# Reviewing a nanobody interface with CyaY

The target is the iron donor protein CyaY from Pajaroellobacter abortibovis. The site is a largely acidic surface made of a helix, a neighboring strand and the loops around them.

Target sequence: MGRDMESIIYDRRVEDVFRRLDKGLEKVDCSLVDYNREEDVVKMTFRNGKQCVLNTRRAASQIWLAARAKGWHFSYDEASGQWIDGKHGRMELFSTIASIVQEESGLVLQWGE

The starting binder is a 121-residue nanobody, numbered sequentially rather than by an antibody scheme.

Starting sequence: QVQLVESGGGLVQAGGSLRLSCAASGFTGSINLMRWYRQAPGKEREWVAAIKVRLDKIYYADSVKGRFTISRDNAKNTVYLQMNSLKPEDTAVYYCNVPSRRSSRSLYNYWGQGTQVTVSA

Initially, the binder's Arg35 and Tyr37 hold the target's strand at Asp34, CDR2 covers the target from Glu26 to Cys30, and an arginine-rich CDR3 reaches toward the helix. All structures and binding changes here are computed, not measured. Each mutant is built on and compared with the working design, the best so far.

## CDR3 along the strand and helix

The first mutant combines L33R, S104G and Y108F. Leu33 has no lasting contact, Ser104 grazes the target's Glu15, and Tyr108 rests on its Glu38. In prediction, the change seems to hurt badly. Arg33 only brushes the target's Tyr35, the other two make no stable contact, and the binder's Arg102 nears the target's Arg37, possibly a repulsion.

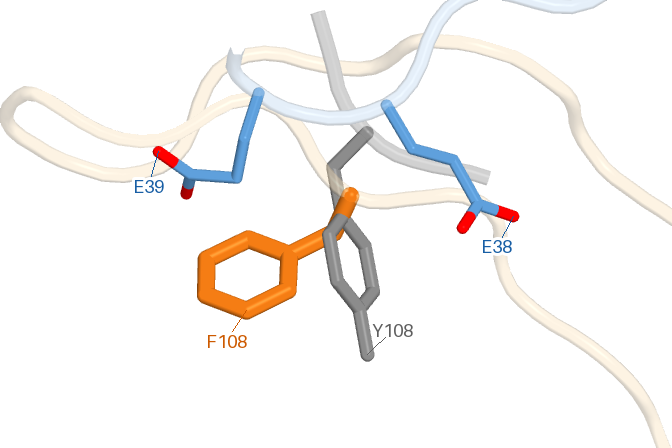
Y108F beside the target's Glu38 and Glu39, with the old side chain gray, the new one orange and target residues blue. Throughout, dashed lines are the polar contacts of just the one model drawn; a bond that most other predictions lack is treated as absent in the text.

S104G and Y108F return with N109S, replacing an asparagine that skims the target from Asn36 to Glu38. What this does is greatly boost predicted binding, and it becomes the working design. Ser109 hydrogen-bonds to the target's Asn36 and pairs backbones with Arg37, while Phe108 lies against Arg37 and Glu39. The binder's Ser106 also gains contacts on the helix. A smaller residue at 109 may let CDR3 settle against the strand, though this mutant also differs from the previous one in lacking L33R.

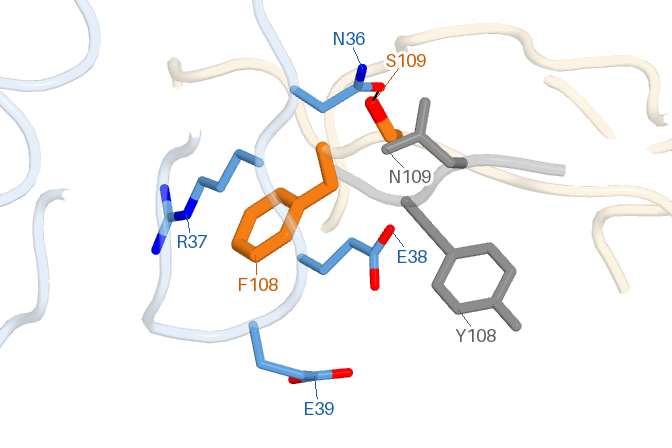
N109S and Y108F with the target's Asn36, Arg37, Glu38 and Glu39.

Next come R101S, R105Q and S106R. Arg101 is now free of the target, Arg105 forms a salt bridge with its Asp16, and Ser106 hydrogen-bonds to its Glu15 and Arg37. Relative to the working design, this is predicted to be a far poorer binder. Gln105 and Arg106 make only glancing contacts, and the binder's Arg102 loses its salt bridge to the target's Glu39. Arginine may be too long for the serine's place.

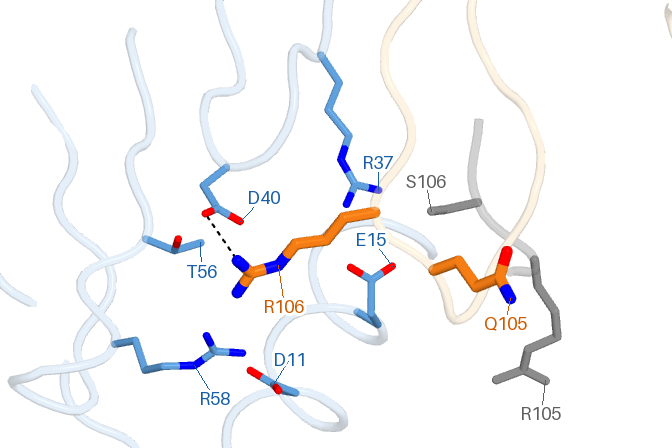
S106R and R105Q near the target's Glu15, Arg37 and Asp40, with the old binder laid onto the new pose.

R35T, S106Y and L107K alter Arg35, which bonds to the target's Asp34, Tyr35 and Asn36, along with Ser106 on the helix and Leu107 against the target's Asp22. Modelling suggests much poorer binding. No reliable pose emerges, so blame is hard to assign, although threonine cannot replace arginine's salt bridge.

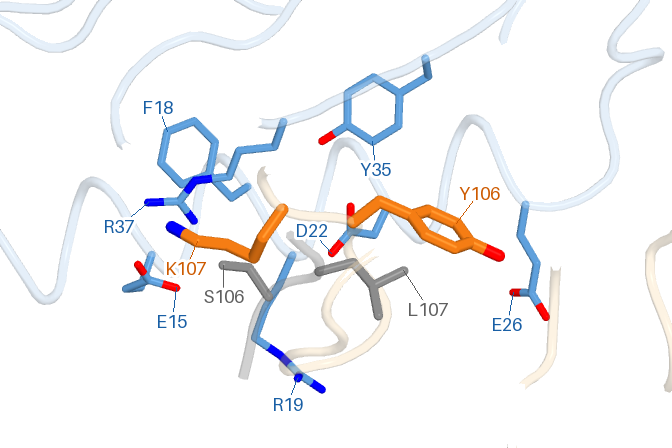
S106Y and L107K laid onto the earlier design's pose, near the target's Glu15, Phe18, Arg19 and Asp22.

R54Y, R105I and F108M replace the arginines paired with the target's Glu26 and Asp16, and the ring against its Arg37 and Glu39. The change seems to hurt predicted binding. Met108 keeps the ring's partners, but both salt bridges disappear, a plausible cost on an acidic surface.

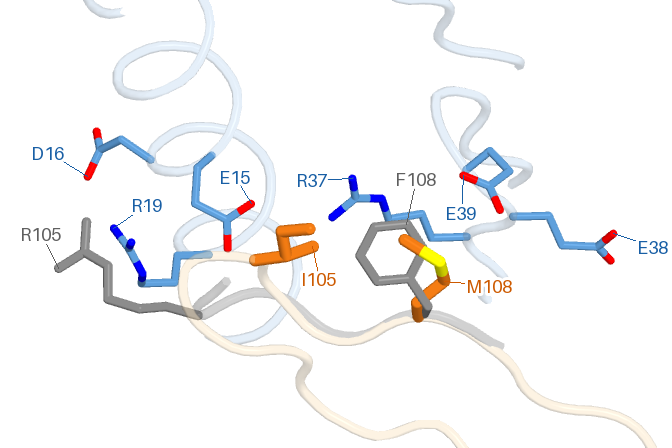
R105I and F108M with the target's Glu15, Asp16, Arg19, Arg37 and Glu39.

## CDR2 and the Cys30 loop

A50G, Y59R and L107W change two residues covering the target's Cys30, plus the leucine on its Asp22. What they do is sharply reduce predicted binding. The complex has no trustworthy arrangement; stripping nonpolar cover from the cysteine is one possible cause.

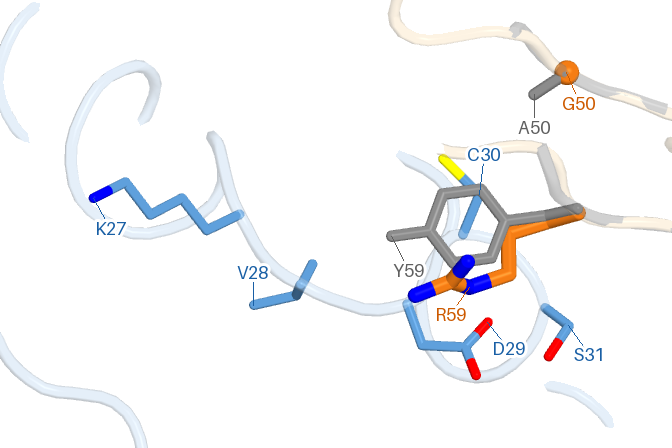
Y59R and A50G laid onto the earlier design's pose, beside the target's Lys27 to Ser31.

A50Y, R54K and L107M again alter the contacts with the target's Cys30, Glu26 and Asp22. The model makes this a much weaker binder than the working design. Met107 preserves leucine's contacts, while Lys54 loses the salt bridge. Tyr50 adds a hydrogen bond to the target's Asp34, but the binder's Trp47 and Leu55 lose packing, suggesting that the large ring crowds the interface.

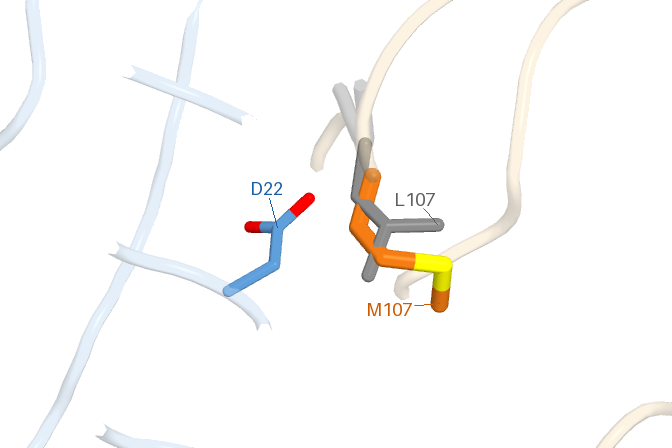
L107M beside the target's Asp22.

Y59W, L107K and F108E replace the tyrosine over the target's Asp29 and Cys30, the leucine on Asp22 and the phenylalanine on Arg37 and Glu39. Prediction points to far poorer binding. With no dependable pose, the cause is uncertain, though two greasy contact residues have become charged.

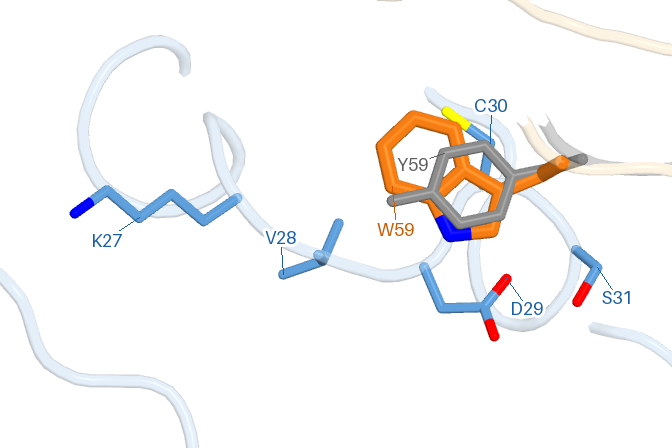
Y59W beside the target's Lys27 to Ser31.

## CDR1 at the strand, and the flanking loops

R35K, R105E and F108E alter the binder's contacts with the target's Asp34 to Asn36, Asp16, and Arg37 and Glu39, respectively. The change seems to hurt severely in the model, and the pose shifts. Lys35 retains the Asp34 salt bridge but misses Asn36. Neither glutamate finds a partner, perhaps because nearby target carboxylates repel them.

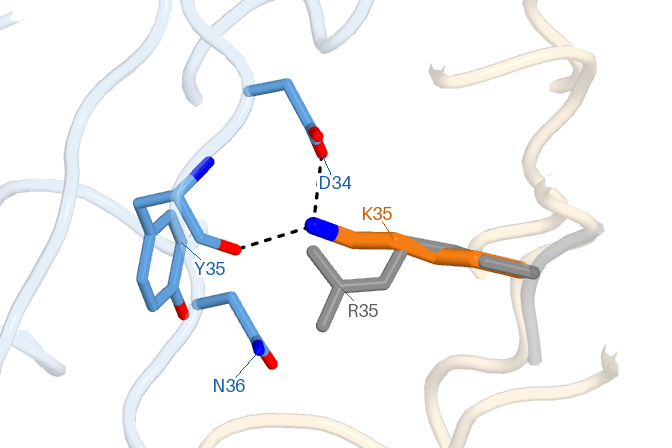
R35K with the target's Asp34, Tyr35 and Asn36.

L33R, R54K and P99A replace two residues without lasting contacts and the arginine paired with the target's Glu26. What they do is boost predicted binding, giving a new working design. Arg33 now lies against the target's Tyr35 and hydrogen-bonds to it, while Lys54 and Ala99 stay unengaged. The binder's Lys52 gains a bond to the target's Leu25 backbone, and Arg105 pairs with Glu15, leaving the like-charged Arg19. These gains may outweigh the lost Glu26 bridge. L33R and R54K each appeared in a poorer mutant earlier, so their company evidently matters.

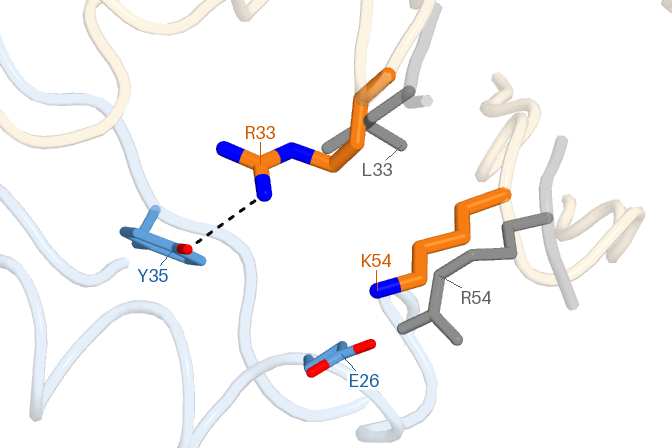
L33R and R54K with the target's Tyr35 and Glu26.

Y59R, G104F and S106Y change the tyrosine over the target's Cys30 and two small residues whose backbones bond to its Arg19 and Glu15. Against the new working design, predicted binding is far poorer. No credible pose is found; the rings may not fit where CDR3 hugs the helix.

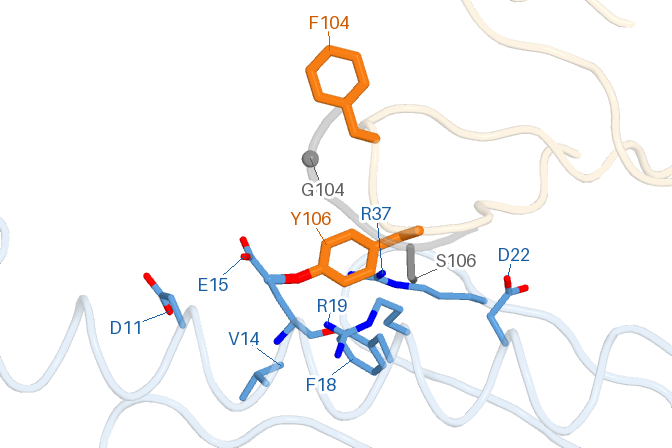
S106Y and G104F near the target's Glu15, Phe18, Arg19 and Arg37.

A50S, K54R and Y59A replace the unengaged Lys54 and two residues covering the target's Cys30. Modelling suggests poorer binding. Ser50 only grazes Cys30, Ala59 only grazes Asp29, and Arg54 does not recover its salt bridge. Reduced packing around the cysteine is a likely explanation.

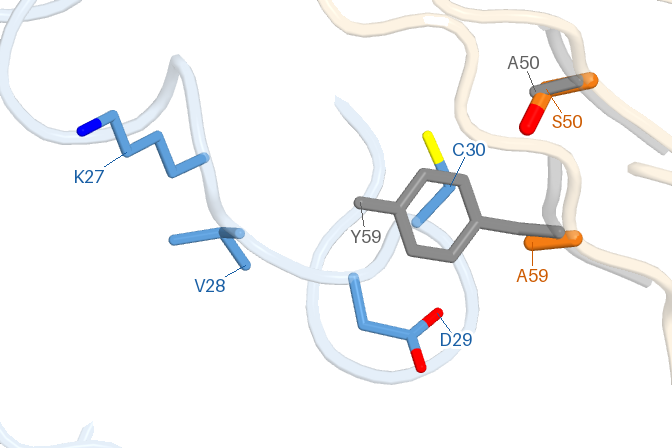
Y59A and A50S beside the target's Lys27 to Cys30.

A50Q and Y59R revisit that same pair, together with R101D at an arginine that brushes the target's Arg19. The change seems to hurt greatly in prediction. Gln50 still meets the target's Cys30, but Arg59 leaves it, Asp101 touches nothing consistently, and the binder's Arg33 loses its packing against the target's Tyr35. Again, the missing ring at 59 may matter.

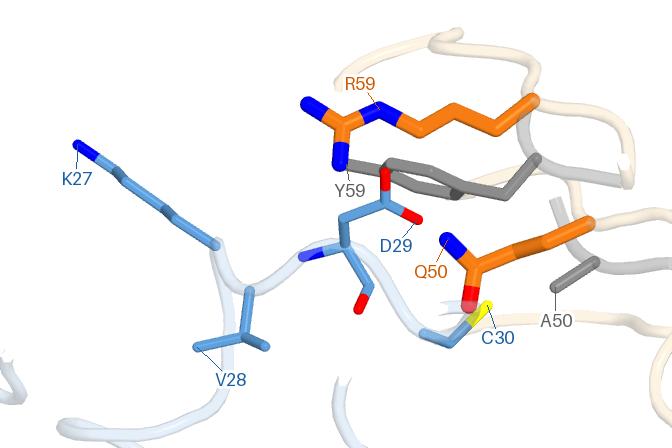
Y59R and A50Q beside the target's Lys27 to Cys30.

## Around Tyr35 and Asn36

R33L, F108V and S109N change the residues touching the target's Tyr35, Arg37 and Glu39, and Asn36. What they do is reduce predicted binding. Leu33 disengages, Val108 scarcely reaches Arg37, and Asn109 bonds to that residue's backbone. The target's Asn36 loses hydrogen bonds from binder positions 35, 37, 97 and 109, suggesting that this network is sensitive to local fit.

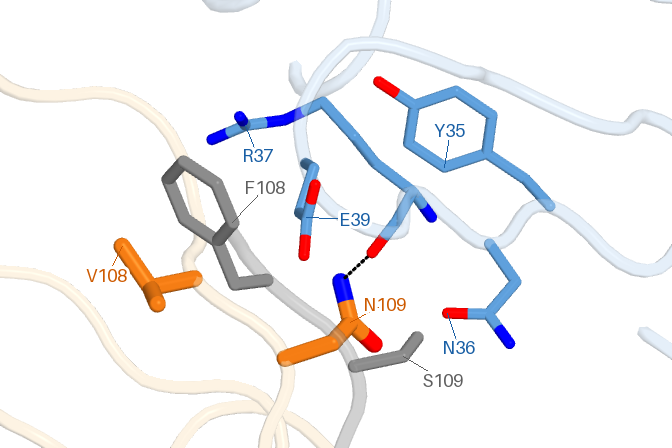
S109N and F108V with the target's Tyr35, Asn36, Arg37 and Glu39.

S30P, R33Q and L55D replace a free serine, the arginine on the target's Tyr35 and the leucine on its Lys27. This is predicted to be a poorer binder than the working design. Gln33 merely brushes the target's Cys30, and neither Pro30 nor Asp55 engages. Even beside a lysine, aspartate forms no salt bridge, so nonpolar contact may suit position 55 better.

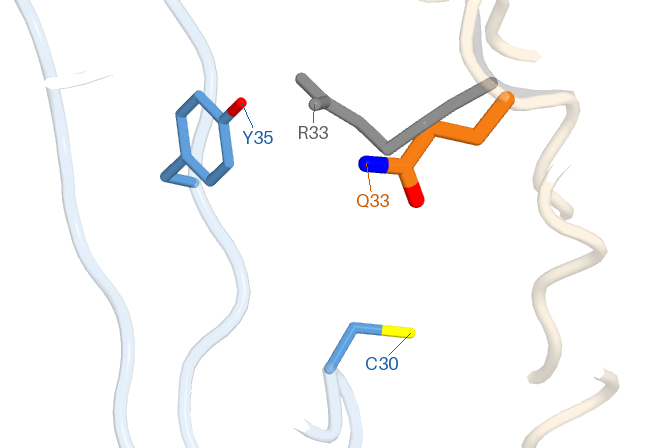
R33Q with the target's Cys30 and Tyr35.

R35F, K52L and S106D alter Arg35 on the strand, Ser106 on the helix, and Lys52, which bonds to the target's backbone at Leu25, Glu26 and Val28. Modelling suggests much poorer binding. The pose is unresolved, but neither phenylalanine nor leucine has a side chain able to donate the original hydrogen bonds.

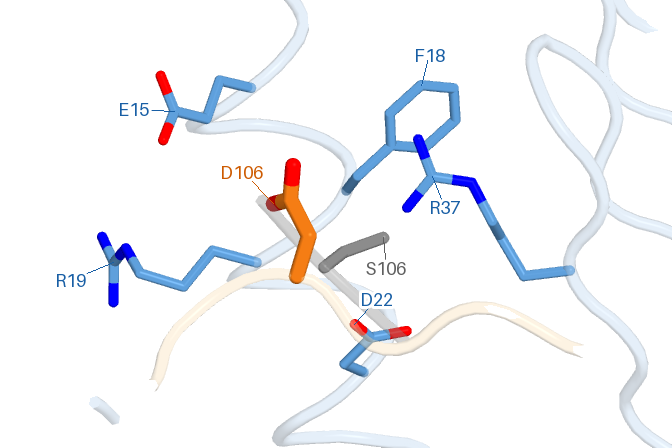
S106D near the target's Glu15, Phe18, Arg19, Asp22 and Arg37.

L55G joins F108V and S109N, altering contacts with the target's Lys27 and the stretch from Asn36 to Glu39. The change seems to hurt predicted binding badly. Asn109 keeps the backbone pairing, but Val108 hardly engages, Gly55 leaves Lys27, and the binder's Lys52 loses contact with the target's Leu25 and Cys30. Loosening both CDR2 and CDR3 may explain the size of the drop.

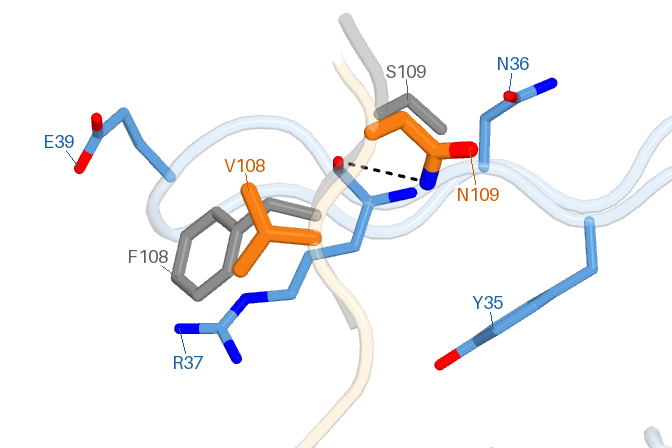
S109N and F108V beside the target's Tyr35, Asn36, Arg37 and Glu39.

## What CyaY wants from a binder

The best design carries L33R, R54K, P99A, S104G, Y108F and N109S. It is predicted to bind far better than the start, with a confidently modelled interface.

Final sequence: QVQLVESGGGLVQAGGSLRLSCAASGFTGSINRMRWYRQAPGKEREWVAAIKVKLDKIYYADSVKGRFTISRDNAKNTVYLQMNSLKPEDTAVYYCNVASRRSGRSLFSYWGQGTQVTVSA

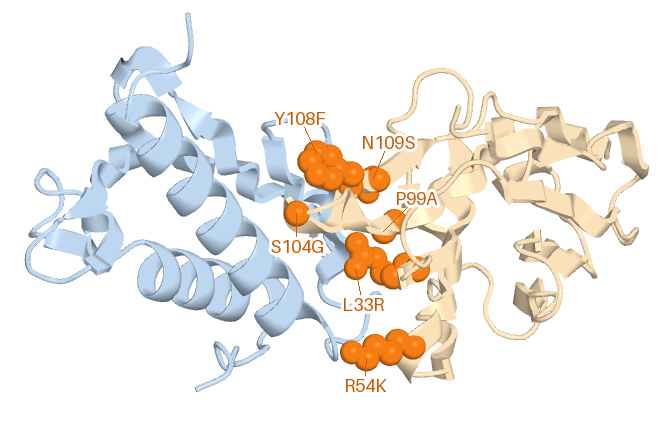
The final complex, with the target pale blue, the binder pale orange and side chains that differ from the start as orange spheres.

Mutations always came in threes, so individual preferences remain inferences. Along the target's strand, the predictions favor binder Arg35 on Asp34, Arg33 on Tyr35, a small polar Ser109 at Asn36, and an aromatic Phe108 across Arg37 and Glu39. Around the target's Cys30 loop, they favor a small Ala50, nonpolar cover from Trp47, Leu55 and Tyr59, and Lys52 donating hydrogen bonds to the backbone. At the helix, they favor small residues at binder positions 104 and 106, a positive charge at 105 and leucine at 107.

The predictions argue against bulk at binder positions 50, 104 and 106, against new acidic side chains facing this site, and against giving up Arg35 or Tyr59. The salt bridge to the target's Glu26 appears dispensable when other contacts compensate.